Substitutions in a minibinder against a DUF1795 domain-containing protein

The target was a DUF1795 domain-containing protein from Acidobacteriaceae.

Target sequence: MALWWHVRHGNYASFNGHSFRLPLLWRSTNPDRGEIFRLSHAVQLNIDHAVGGIRNEQQAEAFQRQILATYGRGVEEGRFSPETIRAHGLSFLCVRENSAQPWALYLCVVPGTDWQIGLTGGQAGLDDARRILASAR

Starting binder sequence: MKYELKLLFKNHRWMKFDVTKSIYDASYEMLANGQPEKVLKTAIKDLIEENEIDRSAVLTIFLKAYKEN

Co-folded model of the target and the binder:
């Protein structure tokens, strides 16, 4: 009974009044830290306060464009691309690196918040990270 | 209260520093004024020099404040 309950309802992490559904092997130890990790910290989704500028949609879009411009040839060659995930009034404006490297970039900002989100462990955690962000409510 | 400053480099590597509230507050003000280069040249100048960091390699700066468990 308890095992089926956990499988059916999943784990959740909280950050700044929002809730995220975690895949089976993921957990969060402290809501104030914004750290969501898979078994070890080798694959980790971080939510940080990106103080100093990203408070609205215009600034979030400008940040996204700035990061993409840094990788100009990579964007033209399809190695870096923009990505938007929408969930319950939140929009995660992301830059994603299409690379097998364990340090592949995944970086997001969220209009209306001061959040900046990064993924450690790159490709190995990317699908799960997207799923976690898409579950935000 | 704990204060962290993280540097993200253009090669996708990170460096994380535990910083004082004074450094955190100064960095916060400079970032809020759109002055990330000033953070590197003043608020964390010693960290940049001590770790031989190339300022031009820095992509963005993050600040985090949290209570330890």
């Amino acid at each position: 009974m308890a095992l089926w309950w956990h499988v059916r309802h999943g784990n959740y992490a909280s950050f700044n009044g929002h809730s995220f559904r975690l895949p089976l092997l993921w957990r969060s130890t402290n809501p104030d830290r914004g750290e969501i990790f898979r078994l070890s910290h080798a694959v980790q989704l971080n939510i940080d306060h990106a103080v100093g500028g990203i408070r609205n949609e215009q600034q979030a879009e400008a940040f996204q464009r700035q990061i993409l411009a840094t990788y100009g040839r990579g964007v033209e060659e399809g190695r870096f691309s923009p990505e938007t995930i929408r969930a319950h009034g939140l929009s995660f404006l992301c830059v994603r690196e299409n690379s097998a490297q364990p340090w592949a970039l995944y970086l997001c900002v969220v209009p209306g918040t001061d959040w900046q989100i990064g993924l450690t462990g790159g490709q190995a955690g990317l699908d799960d990270a997207r799923r976690i962000l898409a579950s935000a409510r | 209260m704990k204060y962290e400053l993280k540097l993200l480099f253009k090669n996708h590597r990170w460096m994380k520093f535990d910083v004082t509230k004074s450094i955190y507050d100064a960095s916060y003000e400079m970032l809020a004024n759109g002055q990330p280069e000033k953070v590197l040249k003043t608020a964390i100048k010693d960290l940049i020099e001590e770790n031989e960091i190339d300022r031009s390699a820095v992509l963005t700066i993050f600040l985090k404040a949290y209570k330890e468990n």

All structures and binding effects described here were predicted computationally, and experiments might give different results.

The first step combined L8E, in the binder's first strand, with H12N, in its second, and was computed to be unfavorable. Neither the starting design nor the variant could be placed reliably on the target, so no contacts explained the result. The starting design remained the incumbent, the best design so far.

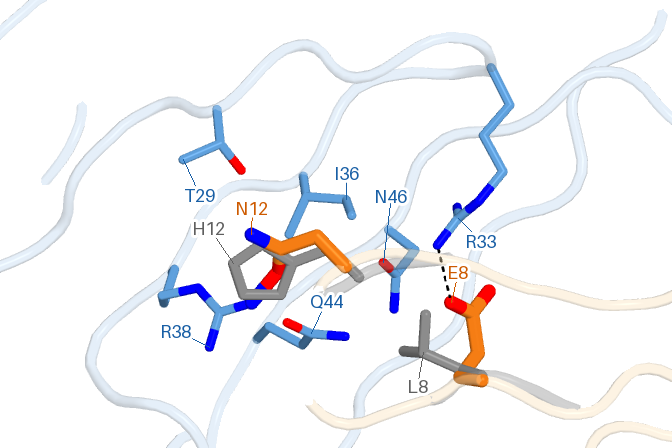
L8E and H12N near target R33, R38 and N46, with the old binder overlaid on the new pose, old side chains in gray, new ones in orange and target residues in blue. Each close-up shows one of several predicted models, with close polar atoms joined by dashes; a bond that most other predictions lack is treated as absent in the text.

L59I, in the third strand, gave a poorer predicted binder and was dropped. It moved the side-chain branch closer to the backbone while keeping the same size, but the binding mode stayed uncertain and offered no explanation.

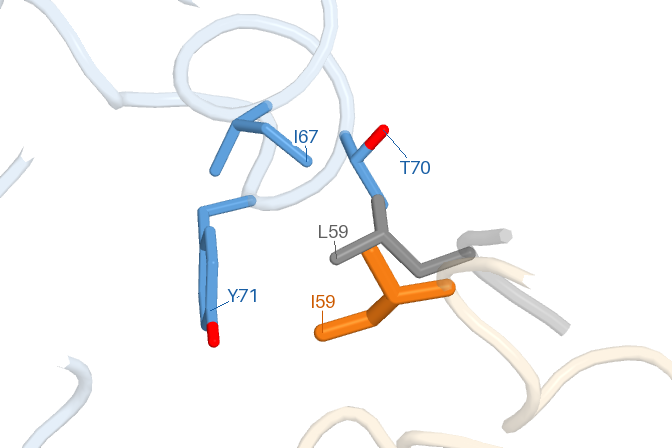
L59I with target I67, T70 and Y71.

With H12K and N33K together, predicted binding was stronger. The binder now took up a well-defined position, in which its K12 lay against target Y71 and formed a salt bridge with target E97. Lysine suits such a site, with a hydrocarbon stem to rest on an aromatic ring and a positive tip to meet a carboxylate. Binder K33, in the first helix, made no lasting contact. This suggested K12 as the likelier contributor, although the substitutions were not separated. Both were carried forward in the new incumbent.

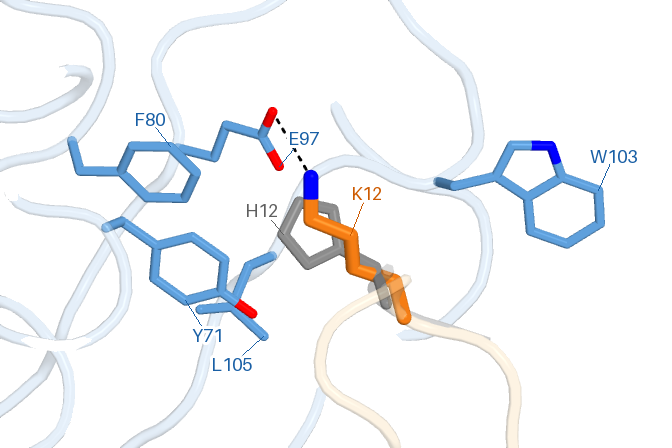
H12K with target Y71, F80, E97, W103 and L105.

K12E was predicted to be harmful and was not kept. The salt bridge and the contact with target Y71 were lost, and the new carboxylate sat close to that of target E97. Replacing attraction with repulsion was the probable cause.

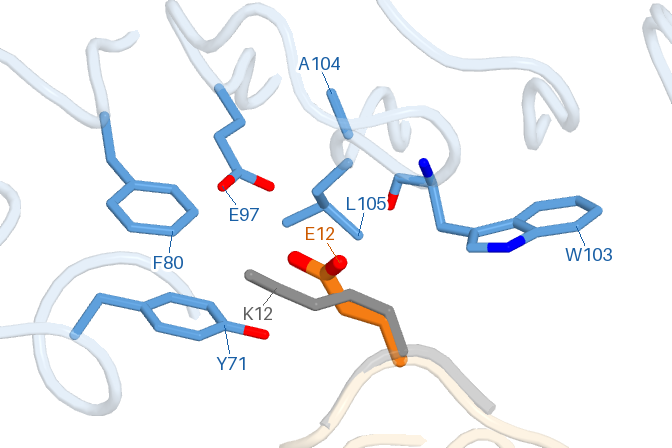
K12E with target Y71, E97, W103 and L105.

The next step, L59T, was expected to yield a weaker binder. In the incumbent, L59 rested against I67, T70 and Y71 on a target helix, whereas the variant had no dependable placement. The smaller, more polar threonine presumably covered this largely nonpolar patch less well. Size and polarity could not account for the earlier isoleucine result, however, so leucine's shape may also have mattered.

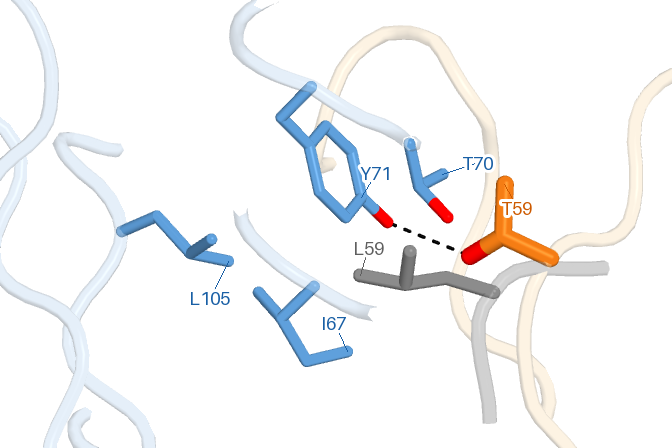
L59T with target I67, T70, Y71 and L105.

Y66W, at the end of the third strand, was predicted to be harmless but brought no clear gain, and the incumbent stood. Tryptophan lay against the target's loop residues D32 and R33 just as tyrosine had, and binder K64 gained a hydrogen bond to the backbone of target I47. Either aromatic ring appeared to serve on this surface.

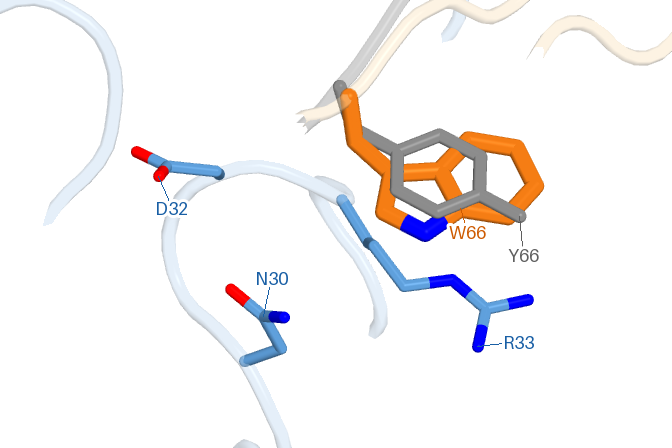
Y66W with target N30, D32 and R33.

K10F, in the loop between the first two strands, gave a far poorer predicted binder and was rejected. Binder K10 had leaned on target T70 while its backbone hydrogen-bonded to target Y71. With phenylalanine, the binder could no longer be positioned with confidence. A rigid, bulky ring may have fitted badly where a slender, flexible chain had lain against the helix.

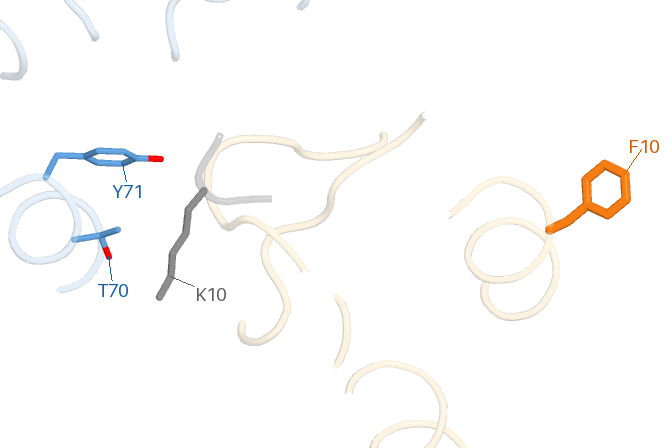
K10F with target T70 and Y71, the variant overlaid on the earlier design's pose.

L8H was computed to be unfavorable and was discarded. Binder L8 had only grazed target L105. Histidine made contact with target L107, but binder T60 lost its own contact with that residue. The new contact thus seemed to be a poor trade, perhaps because it brought a polar ring onto a hydrophobic side chain.

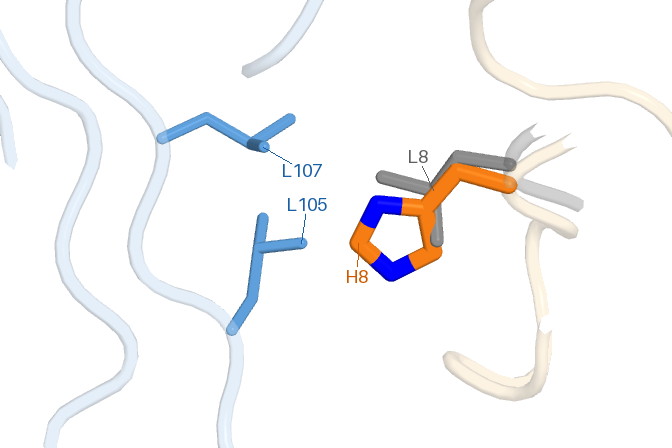
L8H with target L105 and L107.

Predicted binding was also weaker with Y66Q, so tyrosine stayed. Glutamine kept the contact with target R33 and hydrogen-bonded to the backbone of target D32 instead of resting against that residue. Elsewhere, binder L8 and Y28 gained contacts with target L107 and V51, respectively, while binder K2 came near the like-charged target R33. Binder Y28 lost its hydrogen bond to target D114, and binder T60 lost both its hydrogen bond to target Q116 and its contact with L107. Given the tolerance for tryptophan, a broad ring at position 66 may have helped to keep the wider interface seated.

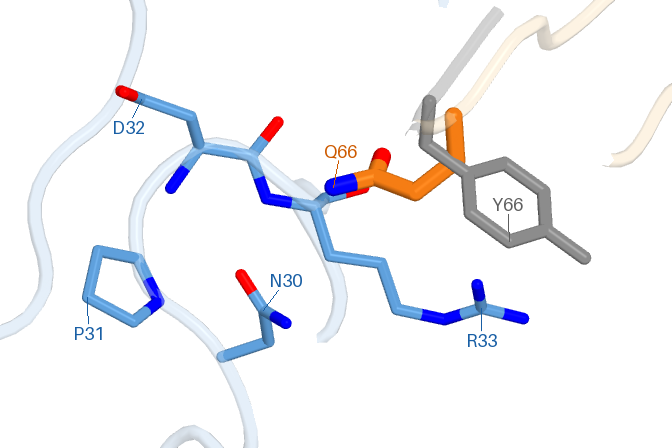
Y66Q with target N30, P31, D32 and R33.

K10R was predicted to be harmful despite conserving the charge, and it was set aside. Arginine retained the contact with target T70 and the backbone hydrogen bond to target Y71. The only loss was again between binder T60 and target L107, so the local contacts did not explain the outcome. Along with K10F, the result suggested a preference for lysine's narrow shape.

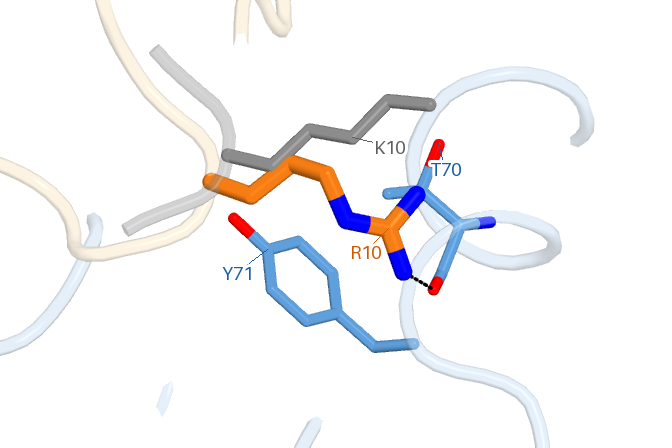
K10R with target T70 and Y71.

K12Y produced a poorer predicted binder and was not adopted. The binder shifted, and its tyrosine settled against target F63, I67 and T70. Binder R13 took over the salt bridge with target E97, and the backbone hydrogen bond to target Y71 passed from binder K10 to N11. K10 also left target T70, and binder Y28 lost its hydrogen bond to target D114. The substitute contacts apparently did not make up for the arrangement that lysine had supported.

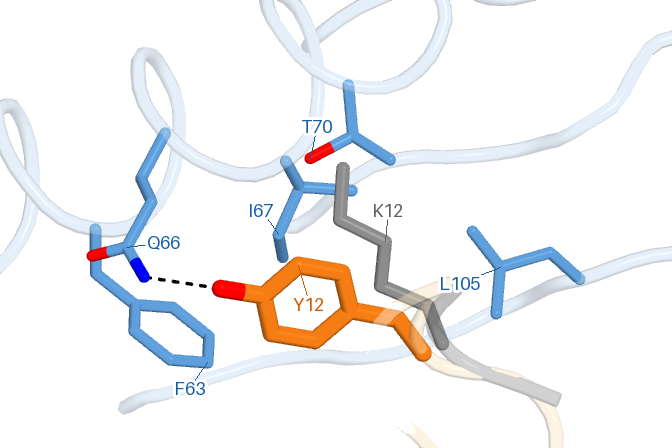
K12Y with target F63, I67 and T70, the old binder overlaid on the new pose.

Pairing L8H with R13N was computed to be unfavorable, leaving the incumbent in place. Binder L8 had touched the target only lightly and R13, in the second strand, had no persistent partner, yet the variant lacked a reliable binding mode. Since L8H alone had already weakened predicted binding, the effect of R13N could not be determined.

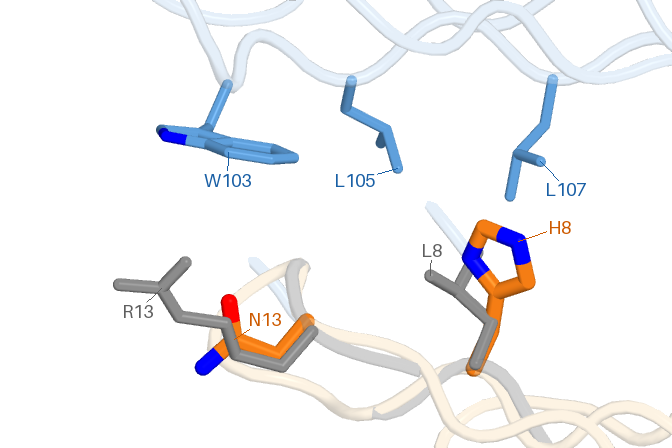
L8H and R13N with target W103, L105 and L107.

F62W and A65D, made together in the third strand, were expected to give a weaker binder and were dropped. Tryptophan kept phenylalanine's contacts with target D48, L107 and Q116 and extended to I117 and G118, but binder T60 lost contact with L107. Binder A65 had brushed target D32 and H49, whereas aspartate brushed only H49. The larger ring may have crowded T60, or the added negative charge may have been ill suited near target D32 and D48. The step did not distinguish these possibilities.

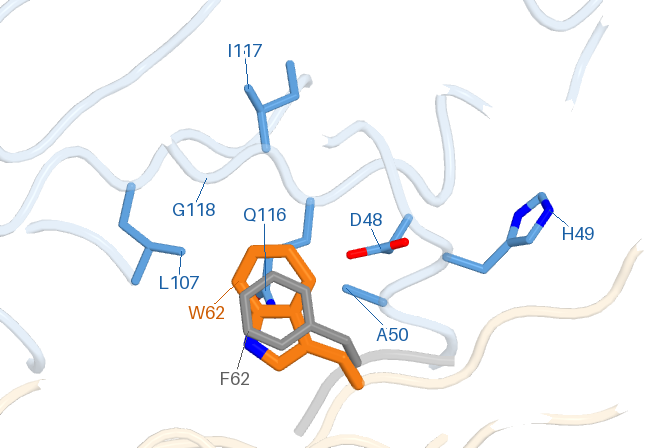
F62W with target D48, H49, L107, Q116, I117 and G118.

S22E, in the first helix, left predicted binding essentially unchanged and was not retained. Neither serine nor glutamate engaged the target consistently, as would fit a position where an added charge had no partner.

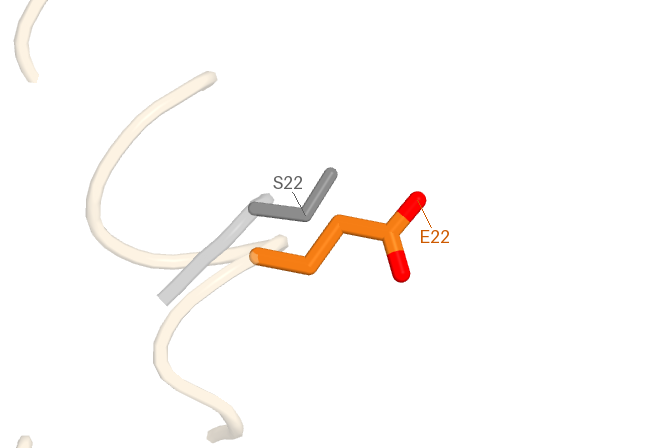
S22E, with no target residue close enough to be drawn.

The combination of A32H and L59M was predicted to be harmful and was rejected. Binder A32, in the first helix, had just reached the target loop at G52 and G53, while L59 had covered target I67, T70 and Y71. The variant's placement was uncertain. Histidine may have been too large for a close approach to the glycines, or methionine may have fitted the helix less well than leucine, but neither was tested alone.

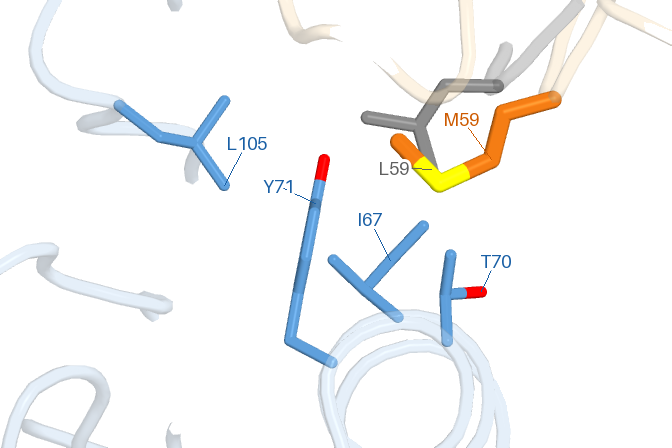
L59M with target I67, T70, Y71 and L105.

V19I, in the loop before the first helix, gave a better predicted binder and became the incumbent. Neither residue was in sustained contact with the target, so the interface did not explain the gain. The extra methylene group might have improved packing within the binder.

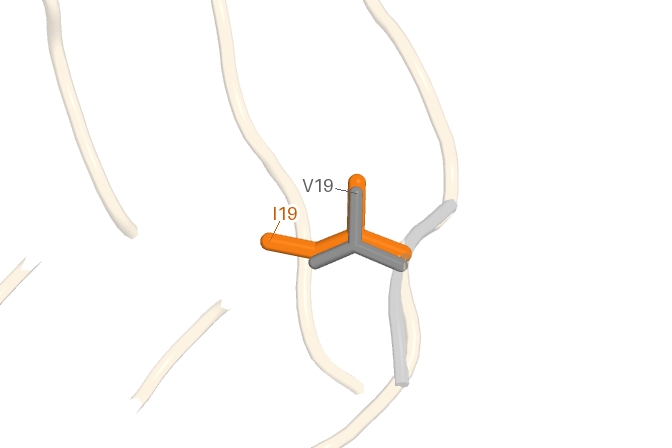
V19I, with no target residue close enough to be drawn.

With I48L, in the second helix, predicted binding was much stronger, and the substitution was kept. This position also lay away from the target before and after, but new interactions appeared elsewhere. Binder K6 hydrogen-bonded to target N46, the backbone of binder A32 hydrogen-bonded to that of target G53, and binder T60 came to rest against target Q116. Leucine generally suits helices better than isoleucine does, and it may have adjusted the fold so that the binding face met the target more closely.

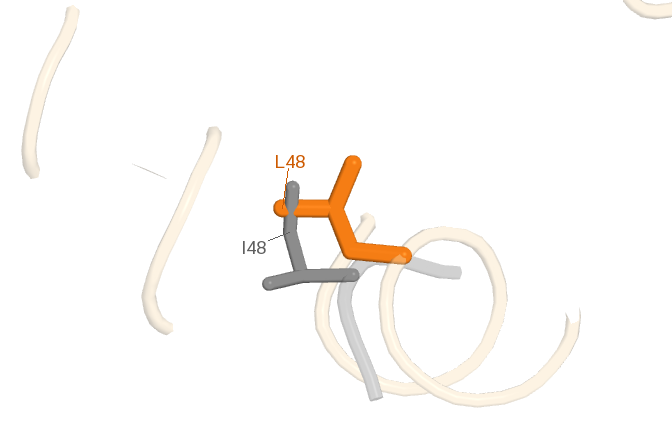
I48L, with no target residue close enough to be drawn.

The best design overall carried H12K, V19I, N33K and I48L. It was a far better predicted binder than the starting design, and its interface was modelled with confidence.

Final binder sequence: MKYELKLLFKNKRWMKFDITKSIYDASYEMLAKGQPEKVLKTAIKDLLEENEIDRSAVLTIFLKAYKEN

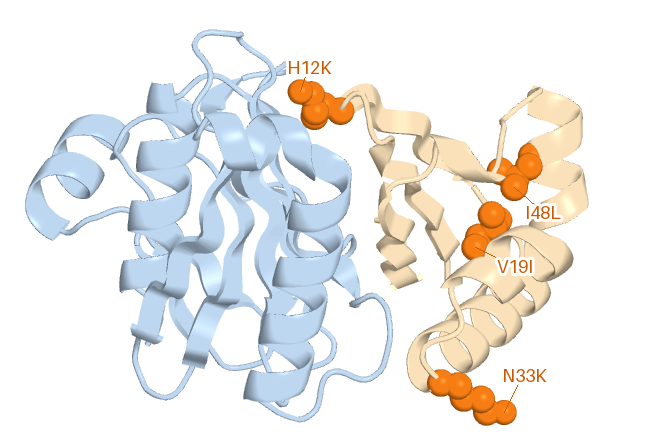
The final complex, with the target in pale blue, the binder in pale orange and side chains that differ from the start as orange spheres.

The predictions favored a binder whose third strand combined backbone hydrogen bonds with nonpolar packing. Binder I61 and L63 bonded through their backbones to target Q116 and H49, respectively, and T60 lay against L107 and hydrogen-bonded to Q116. Leucine at binder position 59 covered target I67, T70 and Y71, phenylalanine at 62 spanned D48, L107 and Q116 to G118, and an aromatic ring at 66 lay on R33. Binder W14 rested on target G118 and T120, while Y28 met H49 and hydrogen-bonded to D114. The backbones of binder L31 and A32 engaged the target's G52–G53 loop.

Around these contacts, the models favored complementary charges. Lysine was preferred at binder position 12, where it paired with target E97 and, in the final complex, lay against W103, L105 and T120 despite the nearby positive R79. Lysine was also preferred at 10, beside target T70 and Y71. Binder K6 and K64 formed salt bridges with target D48, and binder E4 with target R33.

The predictions argued against glutamate or tyrosine at binder position 12, phenylalanine or arginine at 10, histidine at 8, isoleucine or threonine at 59, and glutamine at 66. Loss of the contact between binder T60 and target L107 repeatedly accompanied weaker predicted binding. Away from the interface, they favored isoleucine at 19 and especially leucine at 48, probably through effects on the binder's own fold.